Mutating a minibinder against a bacterial calcineurin-like phosphoesterase domain-containing protein

The target was a bacterial calcineurin-like phosphoesterase domain-containing protein.

Target sequence: MRVLAISDQINDILHSSAITQYARGVELVLACGDLPAHYLEYIVSMLNVPLYYVMGNHGGDGGEKTFPDGGENIDGHVVEHRGLLIAGLEGSPRYNNRPNFQYTENEMSGKIAALTPALMVNRARYGRYLDILITHAPPFHIHDGEDLPHRGFKSLVWFIDNYKPRYLIHGHKHVYDLREETITQRGATTIVNAYEFKILDIATEKAKRKT

Starting binder sequence: MYRKIFKEIFGENIDEELIIEFKDILLGLGIDAKSAVEMLKENMDDVEKVMKAVFEDYPEYKKNFEEFKKKYLN

Here is the predicted structure of the unmutated complex.
Amino acid sequence: MRVLAISDQINDILHSSAITQYARGVELVLACGDLPAHYLEYIVSMLNVPLYYVMGNHGGDGGEKTFPDGGENIDGHVVEHRGLLIAGLEGSPRYNNRPNFQYTENEMSGKIAALTPALMVNRARYGRYLDILITHAPPFHIHDGEDLPHRGFKSLVWFIDNYKPRYLIHGHKHVYDLREETITQRGATTIVNAYEFKILDIATEKAKRKT
Amino acid sequence: MYRKIFKEIFGENIDEELIIEFKDILLGLGIDAKSAVEMLKENMDDVEKVMKAVFEDYPEYKKNFEEFKKKYLN
Repeated sequence: MRVLAISDQINDILHSSAITQYARGVELVLACGDLPAHYLEYIVSMLNVPLYYVMGNHGGDGGEKTFPDGGENIDGHVVEHRGLLIAGLEGSPRYNNRPNFQYTENEMSGKIAALTPALMVNRARYGRYLDILITHAPPFHIHDGEDLPHRGFKSLVWFIDNYKPRYLIHGHKHVYDLREETITQRGATTIVNAYEFKILDIATEKAKRKT
Repeated sequence: MYRKIFKEIFGENIDEELIIEFKDILLGLGIDAKSAVEMLKENMDDVEKVMKAVFEDYPEYKKNFEEFKKKYLN
């Protein structure tokens, strides 16, 4: 399955009629936060494929529309799409006292705990917990920054080590230098910084009913 | 105690390896068996939403889940 992953920065080519050529064959869009609702709506309208998203740490800050029409917010939910098991966890580390879309490690661990029943069902039903986790923030010490707002979550490292998704796709850390690594392997998980965009070819396994 | 909970939710035929794996995950989250039951009691509406798709594909889990609710969550 060809997947368009996006985060943090509008790409002018994708935000134009050229998107149909540049995103040819894309069957799914995954949005990892800090993008305007109108950009997500444009992508949905042009590609006519499902879009799953989580909020970043700047969601709800502006006077603009907060939530896109036509996409699905999957924060705290596990979904299945054409054999892919997908979940979302929004937000960044708390760096000020604003309550929206910023979490402590304990709060993020609580969000992971809330997903656990659905993930255990997936394990019992499909033989695996999850294929793709989309987050806004990176895992601790993987594609993160040294400053508090951009420090990754240790609880996401725990998620990788225990639930072993095939992919963790995130944003938040802006990439200005081509030498900066945006794809890292940890165990069985490929961790992708989708800053601006990435096109990924993800192997599909049909979701199987257990009898 | 964990074993009892998992057998009641997932059926008596659940693999022993899966029970151990699930137990290790809950312990890693800091959730002992007593805390797991209390979390289910306090979050039943959210758990039922999560389980809705499972019940459509695996009706036998629906029956087991309703029996569990009567027994532990009234």

All structures, and all effects of mutations on binding, were computed rather than measured.

The first candidate changed the binder's D to E at position 57 and Y to F at position 61. The pair was predicted to be harmless. E57, in helix 3, preserved the salt bridge to target R125, while F61, in helix 4, gained contact with target V121. With no overall advantage, the starting design remained the reference, the best design so far.

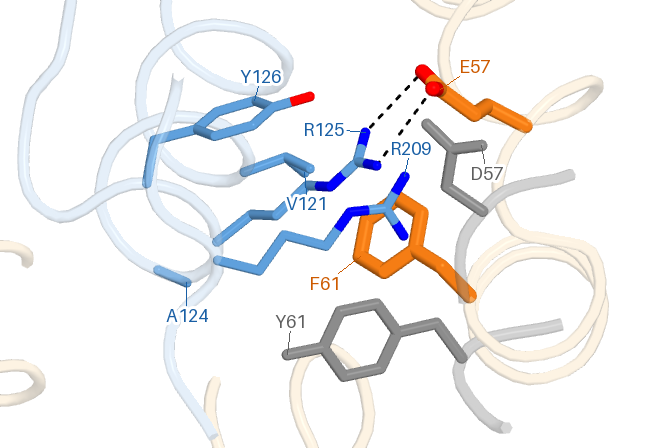
D to E at 57 and Y to F at 61 near target V121 and R125, with old side chains gray, new ones orange and target residues blue. In every panel, a dashed line is a polar contact in that particular model; some don't hold up in repeat predictions, and the text doesn't count them.

Mutating V to D at position 54, in helix 3, was also predicted to be harmless, and was not kept. Valine only grazed target R125, and aspartate remained similarly peripheral, which probably let the site tolerate a charge.

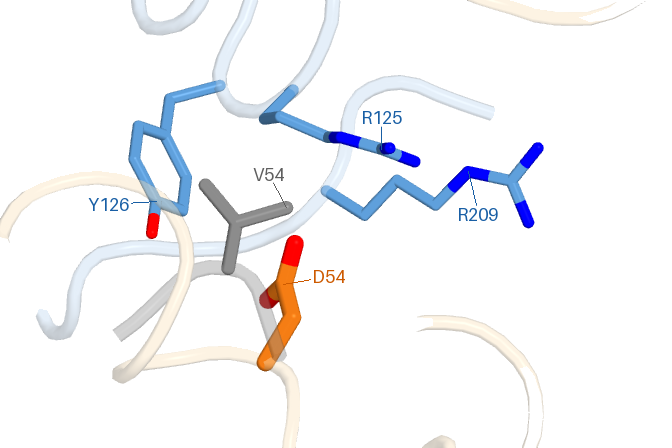
V to D at 54 near target R125, Y126 and R209, with the old binder overlaid on the new pose.

Next came E to Q at position 21, in helix 2, which was predicted to be very harmful. Glutamate had formed a salt bridge with target R123 and a hydrogen bond with target Y129. The mutant could not be placed reliably on the target. Glutamine is similar in size but neutral, suggesting that the charge mattered.

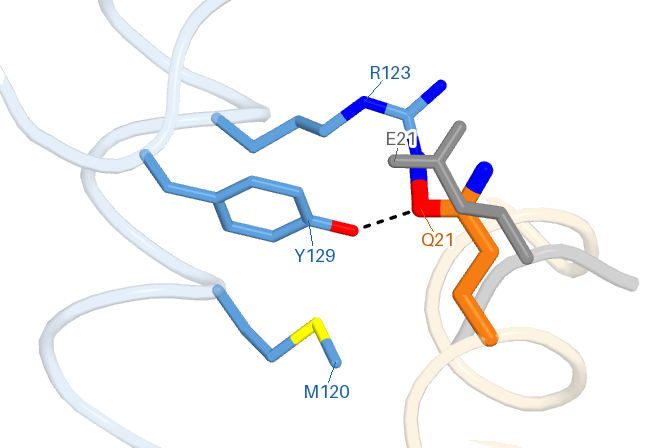
E to Q at 21, with target M120, R123 and Y129.

Further along helix 2, L to Q at position 29 was predicted to be harmless. Leucine had rested against target A113, T116 and W158. Glutamine still met A113 and W158 and hydrogen-bonded to T116, perhaps compensating for its greater polarity. The reference was unchanged.

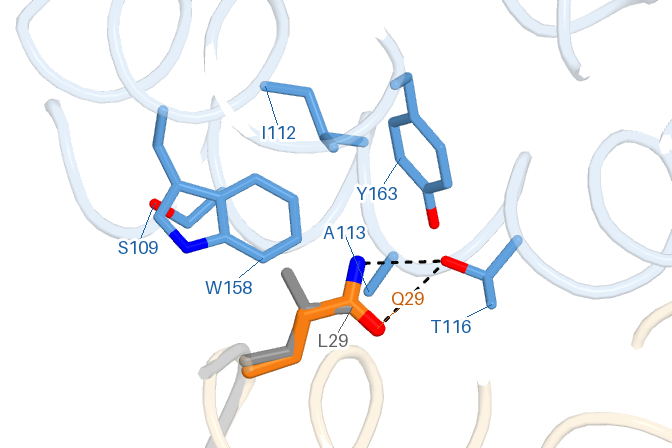
L to Q at 29, with target A113, T116 and W158.

Changing F to V at position 22 was predicted to be harmful. This helix 2 ring had lain against target M120, R123 and Y129, and without it no dependable binding arrangement emerged. Valine was probably too short to span those side chains.

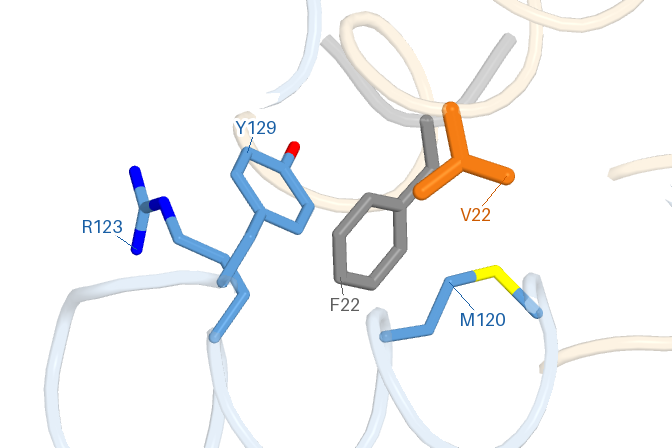
F to V at 22, with target M120, R123 and Y129.

Another candidate combined F to H at position 10, in helix 1, with F to R at position 22. It was predicted to be severely harmful, and its placement was uncertain. Binder F10 had covered target M120, V121 and A124, so both mutations put polar groups at largely hydrophobic contacts. Arginine might also have been repelled by target R123, though the two mutations' effects could not be separated.

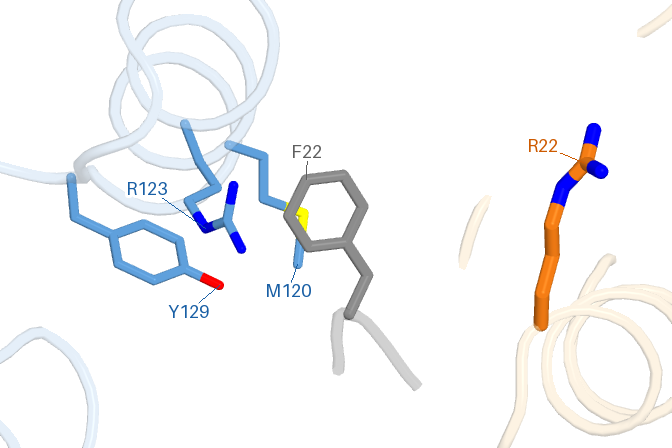
F to R at 22 near target M120, R123 and Y129, with the candidate overlaid on the earlier pose.

The mutation of V to A at position 50, in helix 3, was predicted to be helpful. Valine had only brushed target A118, whereas alanine settled against target L115. Binder V47 also reached target A114, and binder K49 gained a salt bridge to target D75 and a hydrogen bond to its backbone, although binder F10 lost target A124. The smaller side chain apparently let the helix seat better. This candidate became the reference.

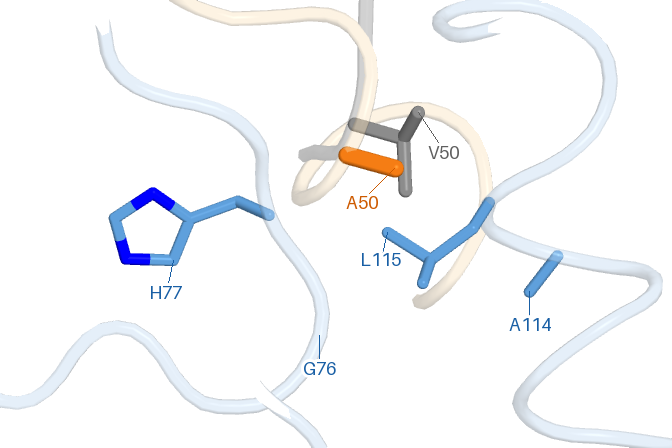
V to A at 50 near target G76 and L115, with the old binder overlaid on the new pose.

On that background, L to A at position 18, in helix 2, was predicted to be harmful. Leucine had touched target R123 and A124, but alanine reached only R123. The binder's K49 and A50 also lost their new contacts. Gains elsewhere, including a salt bridge from binder D15 to target R123, evidently did not compensate.

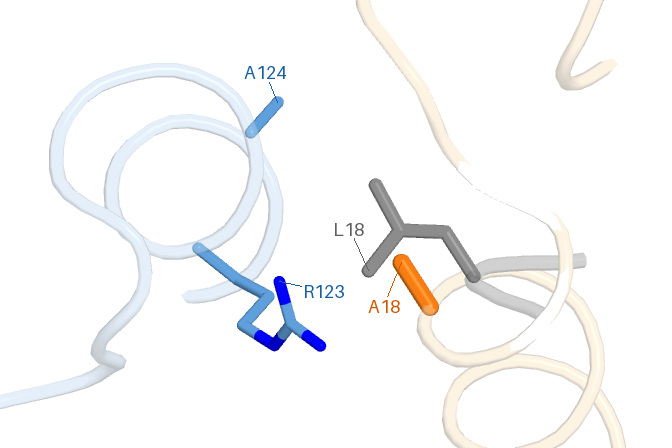
L to A at 18, with target R123 and A124.

Pairing F to L at position 10 with L to F at position 18 was predicted to be very harmful. Binder L10 lost target M120 while F18 gained it. Meanwhile, binder F22 left target R123 and Y129, and binder I25 left target M120. The exchange preserved composition but seemingly spoiled the fit, a reminder that hydrophobic side chains must match a surface in shape.

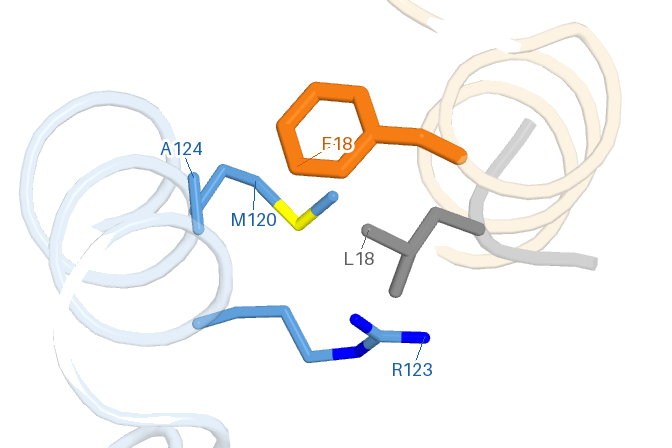
L to F at 18, with target M120, R123 and A124.

The next candidate carried K to E at position 49 and A to V at position 50, and was predicted to be harmful. The binder shifted, E49 made neither of lysine's bonds to target D75, and V50 met target V121 instead of L115. Repulsion between the two acids and the return of the bulkier valine could both have contributed.

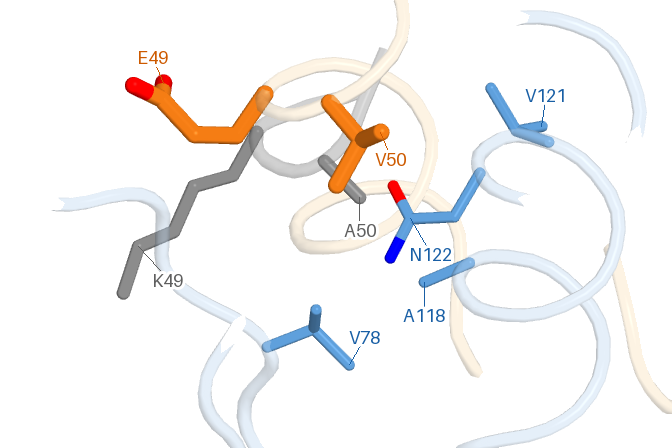
K to E at 49 and A to V at 50, with target V78, A118 and V121 and the old binder overlaid on the new pose.

In the loop after helix 3, Y to F at position 58 was predicted to be helpful. Tyrosine had leaned on target R125 and Y126 and hydrogen-bonded to the latter. Phenylalanine gave up that bond but kept both neighbors and added target V121 and R209. Losing the hydroxyl may have freed the ring to pack more broadly. F58 joined A50 in the reference.

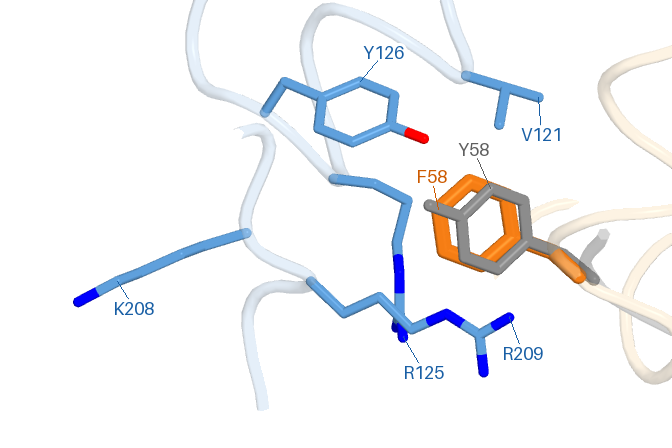
Y to F at 58, with target V121, R125, Y126 and R209.

Together, F to Y at position 10 and L to M at position 29 were predicted to be helpful. Tyrosine retained the ring's contacts with target M120 and V121 and added a hydrogen bond to the backbone of target P117. The flexible methionine kept target A113 and W158 while exchanging T116 for I112. Either mutation or both could explain the gain, and both entered the reference.

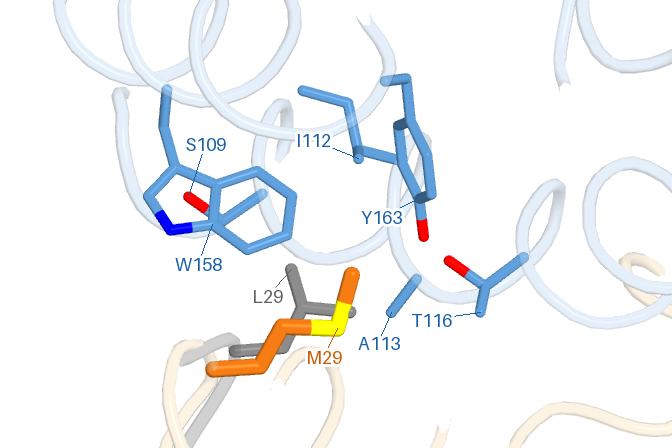
L to M at 29, with target I112, A113 and W158.

Two helix 3 mutations, M to L at position 39 and A to L at position 53, were jointly predicted to be strongly harmful. Both original residues had scarcely reached the target. L39 now met target A113 and P117, while L53 only skimmed target Y126. The binder moved, losing its hydrogen bonds to the backbones of target P117 and D75. Extra bulk at position 53 was one possible cause.

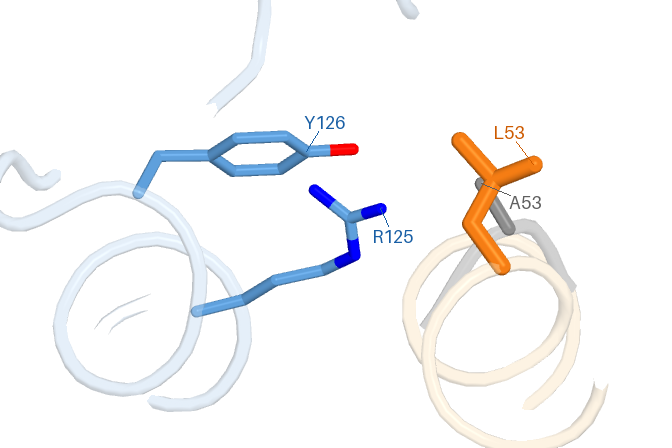
A to L at 53 near target R125 and Y126, with the old binder overlaid on the new pose.

In helix 4, Y to Q at position 61 was predicted to be very harmful. In this reference, tyrosine lay against target V121 and R125, whereas glutamine found no lasting partner. Binder V47 and K49 also lost their hold on target A114 and D75, respectively. Since phenylalanine had been tolerated earlier, the ring probably mattered more than its hydroxyl.

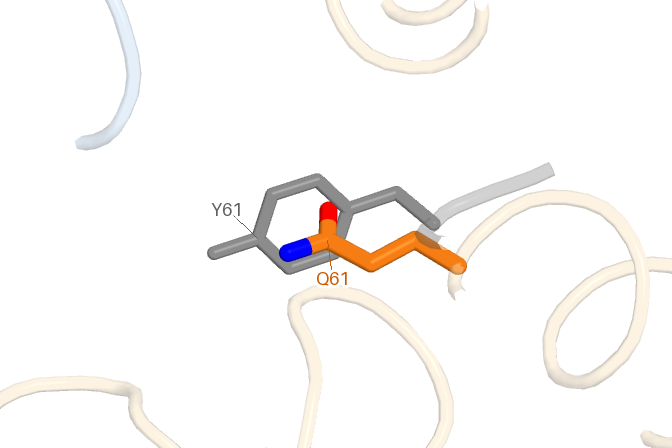
Y to Q at 61, with the old binder overlaid on the new pose and no target residue near enough to draw.

Combining A to L at position 53 with V to D at position 54 was predicted to be highly harmful. L53 again made little contact, and the binder shifted and lost its hydrogen bonds to target P117 and D75. Aspartate at 54 had been tolerated in the starting design, but valine there now rested on target A118 and V121, contacts that D54 lost. A mutation's cost may therefore depend on its background, although L53 could also have been responsible.

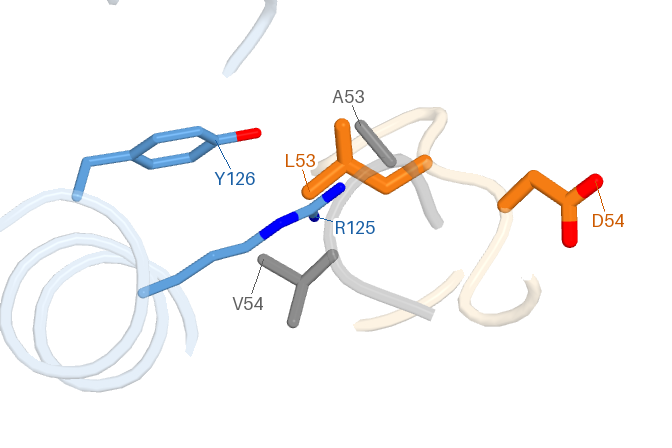
A to L at 53 and V to D at 54 near target R125 and Y126, with the old binder overlaid on the new pose.

The best design thus carried F to Y at position 10, L to M at position 29, V to A at position 50 and Y to F at position 58. It was predicted to bind far better than the starting design, with a confidently modelled interface.

Final binder sequence: MYRKIFKEIYGENIDEELIIEFKDILLGMGIDAKSAVEMLKENMDDVEKAMKAVFEDFPEYKKNFEEFKKKYLN

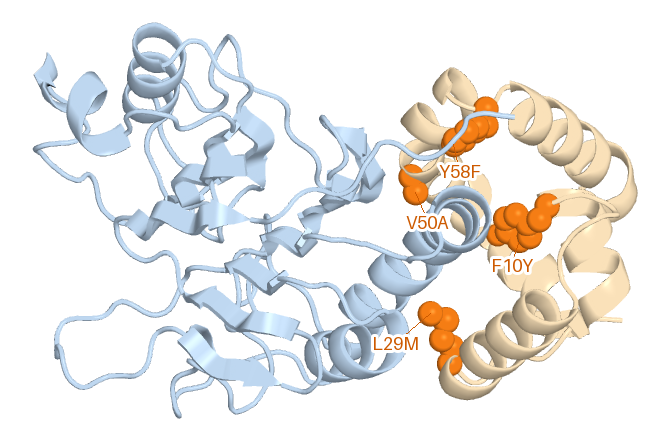
The final complex, with the target pale blue, the binder pale orange and the mutated side chains as orange spheres.

Overall, the predictions favored a binder that covered the target helix around M120 and V121 with well-fitted hydrophobic side chains: aromatic rings at binder positions 10 and 22 and leucine at 18, supported by I25 and L26. Tyrosine at 10 was favored together with methionine at 29, a position that also tolerated glutamine. Complementary charges flanked this patch, with binder E21 facing target R123 and binder K49 facing target D75. Small alanine at binder position 50 suited target L115, while binder V54, F58 and Y61 covered the surface around target V121 and R125. The predictions argued against neutralizing position 21, shrinking 18 or 22, swapping the residues at 10 and 18, or removing the ring at 61. Less certainly, because each was tested only in a pair, they disfavored histidine at 10, arginine at 22, an acid at 49 and leucine at 53.